# Fitting a nanobody to a polyketide cyclase

A lone glutamate sits on a strand in this site, the only acidic residue in a lining made largely of aromatic and aliphatic side chains. The site belongs to our target, a polyketide cyclase from Gammaproteobacteria, and the binder is a nanobody. Every structure here is a model, and every verdict on binding is computed rather than measured.

Target sequence: MLVFEHDFEVSALVVWRVIGTPNRVDWVPGVESCDLDGNVRTLDLPGAGTIQERIVTLDSEAYRLVYQCISSPMPLEHHEASMQLMVIAPNRCQLRWQAEIRPTAFEPFLQDSMQGALQQLLEVVAKEAASVTD

Starting nanobody: QVQLVESGGGMVQPGGSLRLSCAASGFTISKYLMSWVRRAPGKGPEWVSYIVSDGGSKDYADSVKGRFTISRDNAKNTLYLQMNSLKPEDTALYYCARFIFSALSGLASIWGQGTQVTVSS

Modelled complex:
Amino acid sequence: MLVFEHDFEVSALVVWRVIGTPNRVDWVPGVESCDLDGNVRTLDLPGAGTIQERIVTLDSEAYRLVYQCISSPMPLEHHEASMQLMVIAPNRCQLRWQAEIRPTAFEPFLQDSMQGALQQLLEVVAKEAASVTD
Amino acid sequence: QVQLVESGGGMVQPGGSLRLSCAASGFTISKYLMSWVRRAPGKGPEWVSYIVSDGGSKDYADSVKGRFTISRDNAKNTLYLQMNSLKPEDTALYYCARFIFSALSGLASIWGQGTQVTVSS
Repeated sequence: MLVFEHDFEVSALVVWRVIGTPNRVDWVPGVESCDLDGNVRTLDLPGAGTIQERIVTLDSEAYRLVYQCISSPMPLEHHEASMQLMVIAPNRCQLRWQAEIRPTAFEPFLQDSMQGALQQLLEVVAKEAASVTD
Repeated sequence: QVQLVESGGGMVQPGGSLRLSCAASGFTISKYLMSWVRRAPGKGPEWVSYIVSDGGSKDYADSVKGRFTISRDNAKNTLYLQMNSLKPEDTALYYCARFIFSALSGLASIWGQGTQVTVSS
């Protein structure tokens, strides 16, 4: 089980506008575009092909997103991840980002990708916050 | 600029052996999970084997377990597949692949042009 936690000095609504929009991928390194059809999103990774994921839960009142990879060219036995925002104050929230992947030999590689994406998410959220106050 | 070039294929009789090589350029394989995939005539891609970056974990498709061995030489930036006890069913175009992990999801791959393995009596 991979677990990432980060405290944002912005409202949960600002962060949710980024992570709670399943086909918004400007914060995800290596993904060029995402098409959402029903509860399945198709991620395009230039030079690497496409991946499909099912949106299992999208709850904007609870600030909870759960998703699963359902199409992979490799022997992925299981993948499920969740992003949960917890409101701390009107302008503070905490992200808890969890992922489970099998075979567990894949965990270090997923961990590295999630760490990189978290850094880019911080930048995108900062820009989103600035545009809202304008 | 990322390139994978497979070699070592050929024609062999059932029961024979071949060793495939995959030379990587434009990146260092030491950071990546590497894989072999094959495509038989008229069929889609079939995963064959993977090896993690330090060689500590490997796995194989059931159809090749006990006969094939994946290995890597990170100093030479090269991936290998030793294929023993070859069967006609192993006839395919064999590709070397680099795993790409997206933070949102599982896996995608980049692969080369492939090397042909033909097993016939």

Numbering runs sequentially along each chain, not by an antibody scheme. At the outset, the binder's CDR3 loop reaches the glutamate, target Glu53, while CDR1 and CDR2 rest against a target helix bearing Phe106 and Phe109.

## 1. Candidate S105F

S105F, in CDR3, is predicted to be tolerated. The serine hydrogen-bonds to target Glu53 and touches Cys69. Phenylalanine gives up the bond, keeps Cys69 and adds target Leu76, His79 and Ile101. The extra packing may offset the lost polar contact, and the starting design stays.

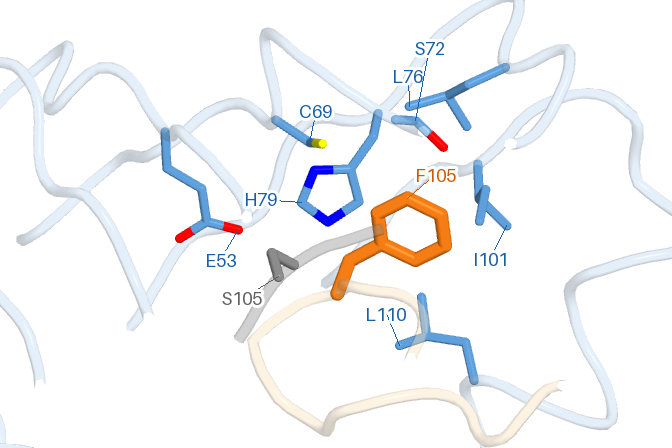
S105F, with the old side chain in gray, the new one in orange and target residues, including Glu53, Cys69 and His79, in blue. Dashes in these pictures mark polar contacts in a single prediction; the discussion ignores those that don't recur across predictions.

## 2. Candidate D54G

The CDR2 replacement D54G leaves predicted binding about unchanged and is not kept. Neither aspartate nor glycine has a lasting contact with the target here, which probably explains why removing the charge matters so little.

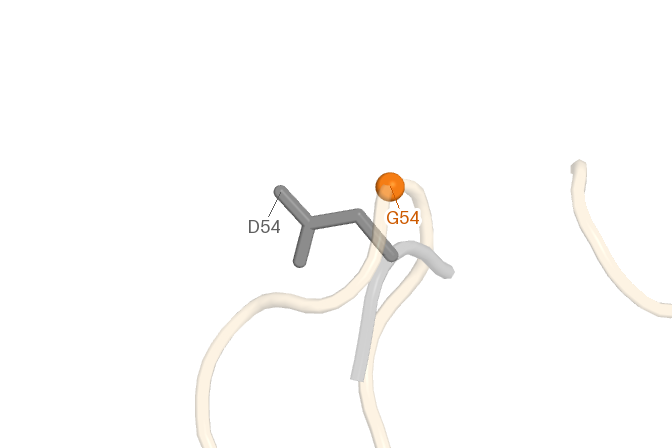
D54G, with no target residue near enough to be drawn.

## 3. Candidate G106K

G106K, in CDR3, is disfavored by the calculation. The glycine only grazes target Ile51, Glu53 and Cys69. A long, charged lysine may be hard to house there, but the model finds no reliable pose for this candidate, so the cause is uncertain.

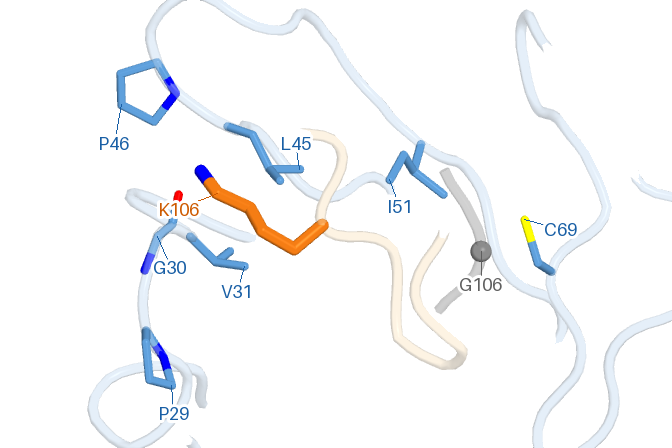
G106K laid onto the earlier design's pose, near target Val31, Leu45, Ile51 and Cys69.

## 4. Candidate L107F

With L107F, the nanobody is predicted to bind more tightly. The CDR3 leucine rests on target Phe106, and phenylalanine keeps that contact while reaching Ser72, Met74 and Leu76 in a target loop. The broader ring seems to bridge helix and loop. This becomes the best design so far.

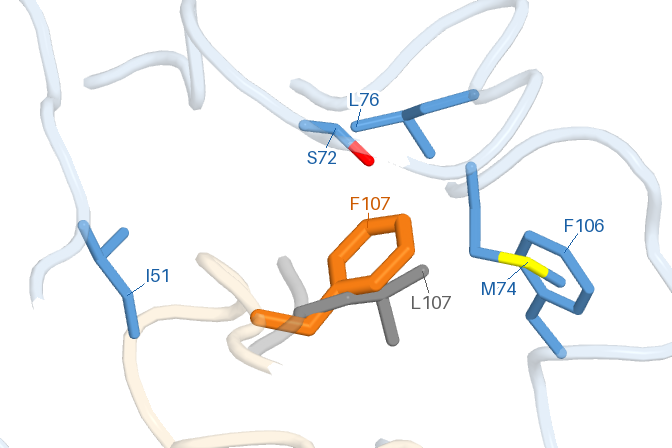
L107F among target Ser72, Met74, Leu76 and Phe106.

## 5. Candidate S102N

S102N, in CDR3, is predicted to be damaging. Both side chains only brush the target, around Leu45, Ile51, Leu110 and Ser113. Neighboring residues gain some contacts, but binder Ala103 leaves target Ser113, binder Ser105 leaves target His79, and binder Phe107 leaves target Leu76. The larger amide may push the loop into a poorer fit.

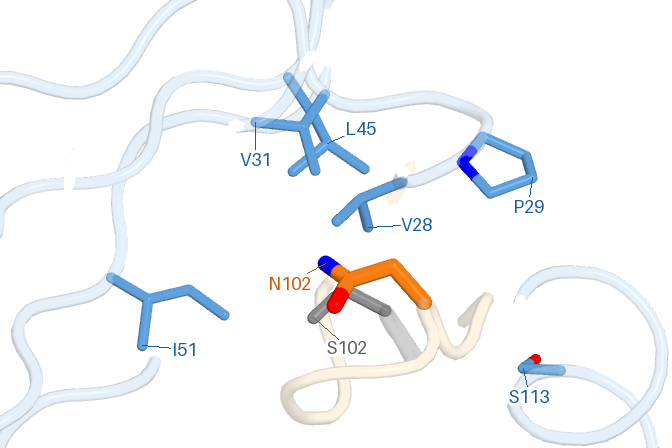
S102N beside target Val28, Leu45, Ile51 and Ser113.

## 6. Candidate L104Q

By the model, L104Q makes the nanobody less likely to bind. This CDR3 leucine nestles among target Trp27, Val28, Leu43 and Tyr67. Glutamine loses Leu43, though it gains a backbone hydrogen bond to Tyr67. Burying a polar amide in so greasy a pocket probably costs more than the bond returns.

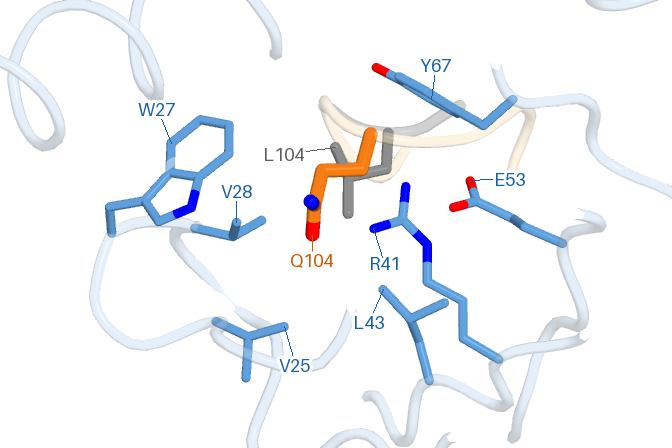
L104Q among target Trp27, Val28, Leu43 and Tyr67.

## 7. Candidate F101S

The calculation disfavors F101S, in CDR3. The binder's ring lies against target Phe106 and Phe109. Serine still touches Phe109 and hydrogen-bonds to its backbone, but loses Phe106. Binder Val52 and Ser53 also come away from target Phe109, suggesting that the ring supports a wider cluster.

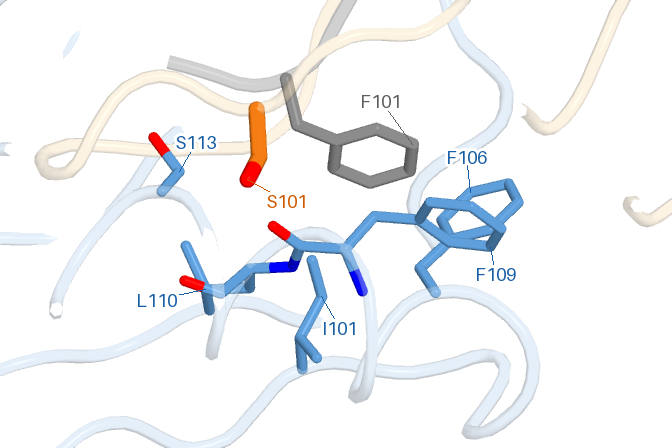
F101S facing target Phe106, Phe109 and Ser113.

## 8. Candidate G106A

G106A comes out about neutral in the calculation. In the best design so far, this glycine's backbone hydrogen-bonds to target Glu53. Alanine's backbone bonds to target Ser72 instead, and the residue touches Met74, while contacts with target His79 and Ala48 are lost elsewhere. Gains and losses appear to cancel, and glycine stays.

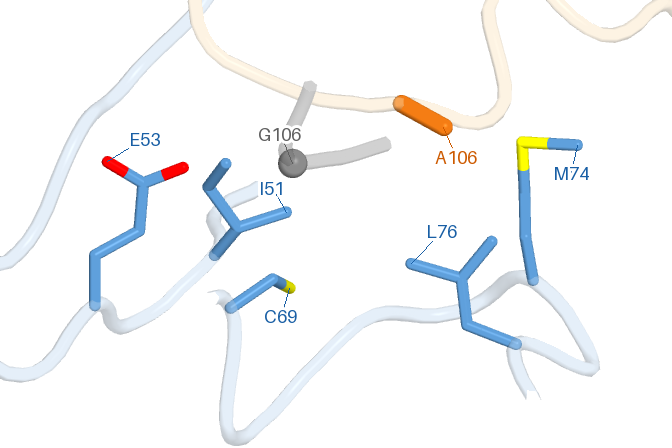
G106A near target Glu53, Cys69 and Met74.

## 9. Candidate S105G

S105G is predicted to be advantageous. The serine, which now hydrogen-bonds to target His79, gives way to a glycine that only skims target Ile51, Glu53, Cys69, His79 and Leu110. No new contact explains the gain, though glycine may let the loop bend with less strain. The best design so far now carries S105G/L107F.

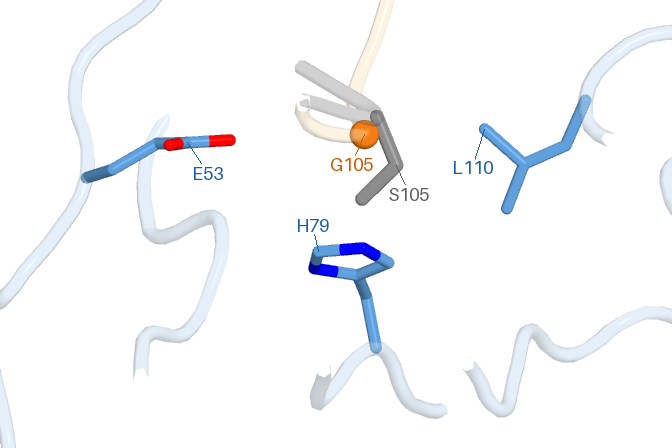
S105G beside target Glu53, His79 and Leu110.

## 10. Candidate F101M

The F101M candidate is predicted to bind more weakly. Methionine keeps target Phe109 and the backbone hydrogen bond to Ser113, and adds target Ile101 and Leu110. Like serine, however, it misses target Phe106. A flexible hydrophobic chain seems a poor substitute for a flat ring against this aromatic pair.

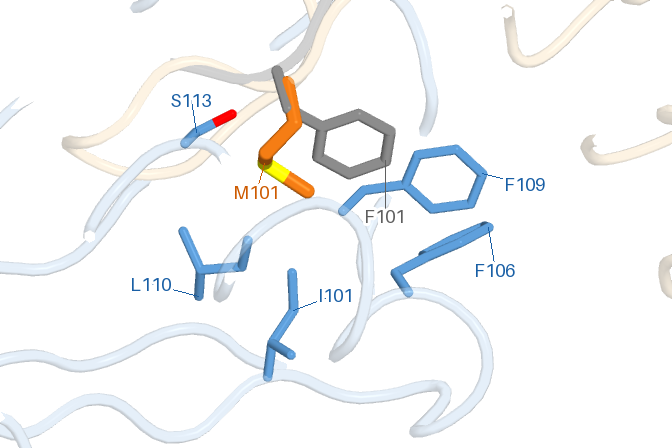
F101M with target Ile101, Phe106, Phe109 and Leu110.

## 11. Candidate V52S

In CDR2, V52S is disfavored by the calculation. Valine leans on target Phe109, whereas serine makes no lasting contact. New framework contacts with target Met74 and Pro75 apparently fail to make up for the lost nonpolar cover on that ring.

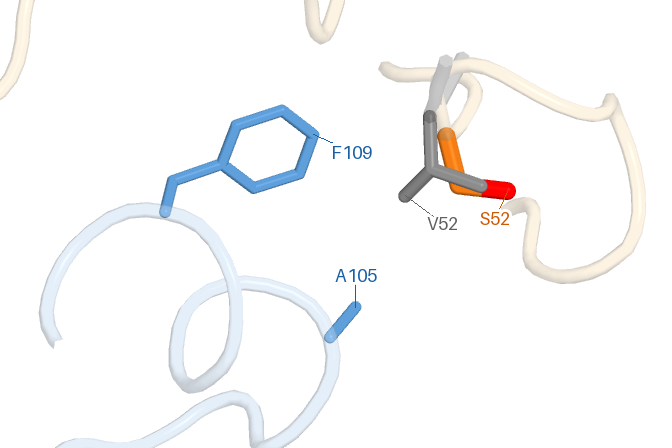
V52S next to target Ala105 and Phe109.

## 12. Candidate L33D

The CDR1 replacement L33D is predicted to be damaging. Leucine spans target Phe106 and Phe109, but aspartate reaches only the latter, and nearby framework and CDR2 contacts rearrange. A carboxylate against aromatic rings probably sheds water without finding a polar partner.

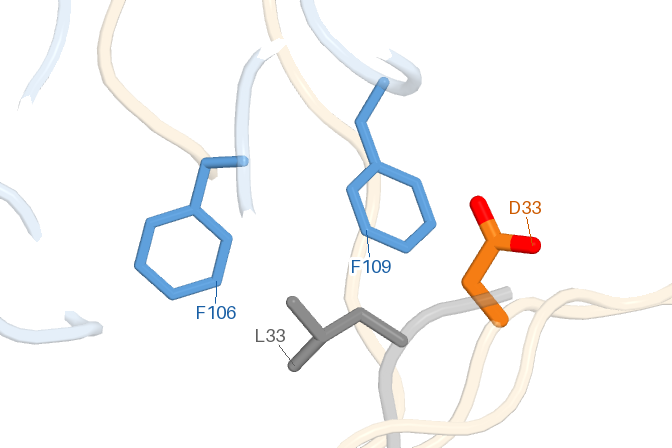
L33D facing target Phe106 and Phe109.

## 13. Candidate A103S

With A103S in CDR3, binding is less likely, by the model. Alanine sits against target Ser113, and serine keeps that contact and adds Met114. The contacts do not explain the decline, though a hydroxyl may be ill suited to these largely nonpolar surroundings.

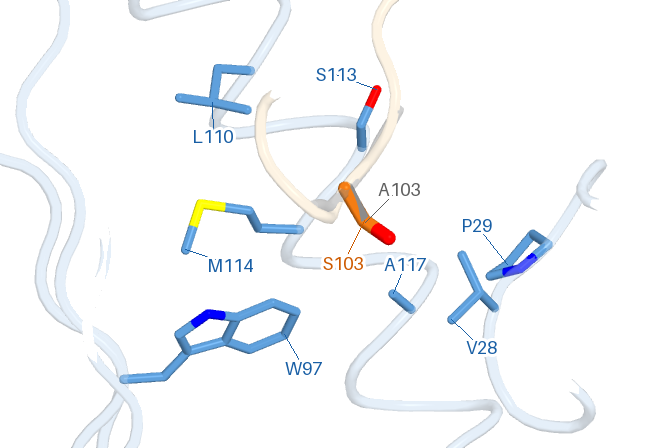
A103S among target Trp97, Ser113 and Met114.

## 14. Candidate A103G

A103G is predicted to weaken binding. Without the methyl group, packing against target Ser113 fades to a light touch, and the backbone hydrogen bond to that residue shifts from binder Phe101 to Ser102. Taken with the serine result, this suggests a niche for a small nonpolar side chain.

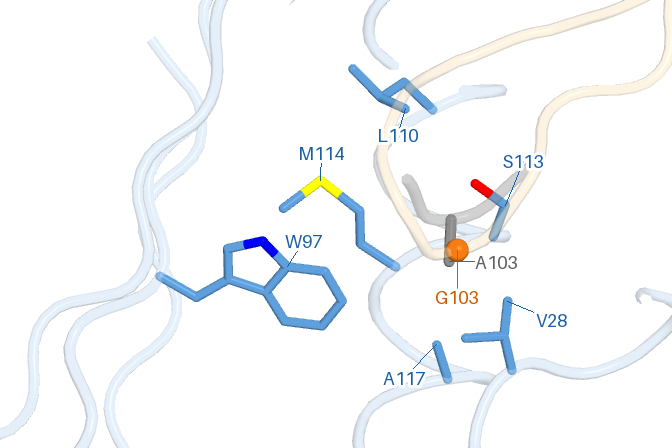
A103G near target Val28, Trp97, Ser113 and Ala117.

## 15. Candidate G105A

The calculation strongly disfavors G105A. Alanine presses on target His79, which glycine only skims. Simple crowding is an incomplete explanation, since phenylalanine does about as well as serine here in the starting design. The loop carrying Phe107 may prefer a backbone shape that glycine adopts easily, but the contacts do not settle it.

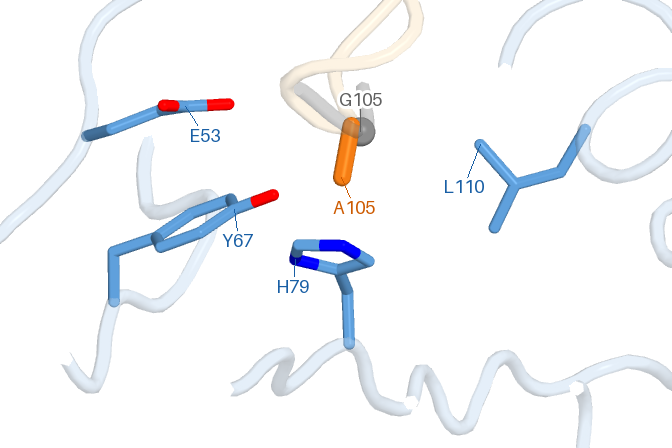
G105A beside target Glu53, Tyr67 and His79.

## 16. Candidate F101G

With F101G, the nanobody is predicted to bind far more weakly. The backbone hydrogen bond to target Ser113 survives, but this position's packing against target Phe106 and Phe109 disappears, and binder Val52 and Ser53 lose Phe109 too. The position's value appears to lie mainly in its ring.

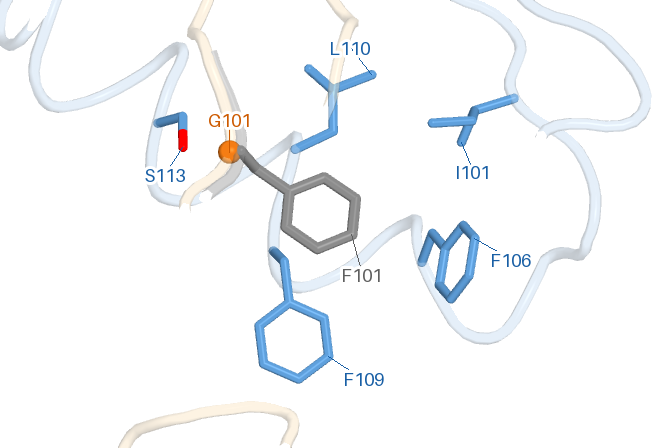
F101G opposite target Phe106, Phe109 and Ser113.

## 17. Candidate G106F

G106F is predicted to be severely damaging. Where glycine makes only glancing contact, the new ring meets target Met74, Leu76, Ile101 and Phe106. Meanwhile, binder Trp47 and Phe107 lose target Met74, and binder Ala103 loses target Ser113. Bulk here probably displaces neighbors, which fits the tolerated alanine and the disfavored lysine.

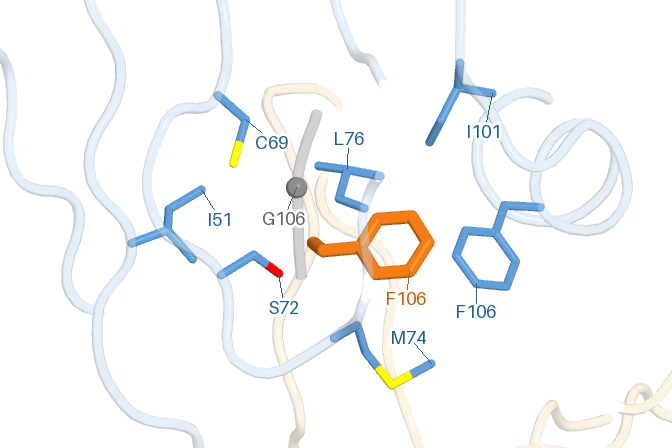
G106F among target Met74, Leu76, Ile101 and Phe106.

## 18. Candidate A108G

A108G, in CDR3, is strongly favored by the calculation and is kept. Alanine rests on target Ala48, while glycine merely brushes Leu45, Ala48 and Ile51. Binder Trp47, Tyr50 and Phe99 all gain contact with target Pro75, although binder Tyr50 loses target Met74 and binder Phe107 loses target Met74 and Phe106. Removing the methyl may let the nanobody settle differently against the target loop.

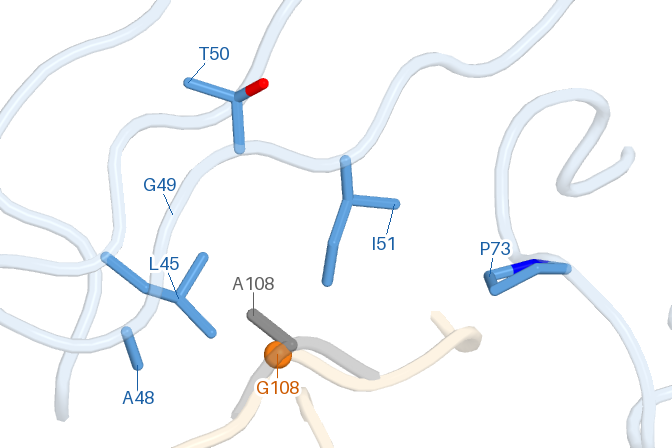
A108G beside target Leu45, Ala48 and Ile51.

## What this target wants

The best design overall carries S105G/L107F/A108G. It is predicted to bind far more tightly than the start, and its interface is modeled with confidence.

Final nanobody: QVQLVESGGGMVQPGGSLRLSCAASGFTISKYLMSWVRRAPGKGPEWVSYIVSDGGSKDYADSVKGRFTISRDNAKNTLYLQMNSLKPEDTALYYCARFIFSALGGFGSIWGQGTQVTVSS

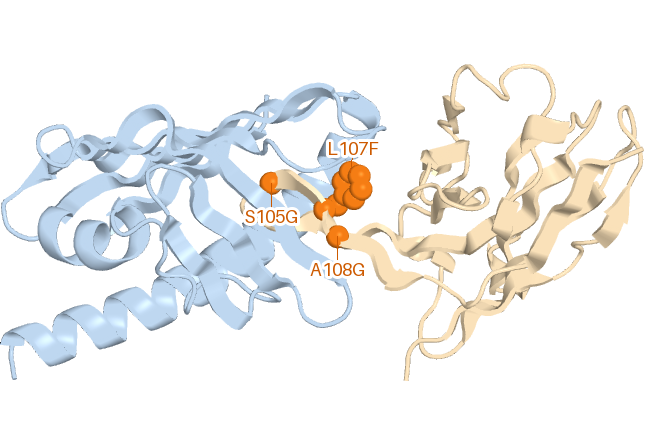
The whole final complex, with the target in pale blue, the binder in pale orange and side chains that differ from the start as orange spheres.

The predictions favor nonpolar cover for target Phe106 and Phe109, supplied by an aromatic ring at binder position 101 and aliphatic side chains at 33 and 52. They also favor binder Leu104 in the pocket formed by target Trp27, Val28, Leu43 and Tyr67, and binder Phe107 against the target loop around Ser72 and Leu76. Binder Trp47, Tyr50 and Phe99 gather on target Pro75, though no candidate tests them.

Between these anchors, the calculation prefers a CDR3 of small residues: serine at 102, alanine at 103, glycine at 105 and 108, and glycine or alanine at 106. It argues against polar or charged replacements at the hydrophobic contacts, large side chains at 106, and glycine at 101 or 103, where the side chain appears to earn its place.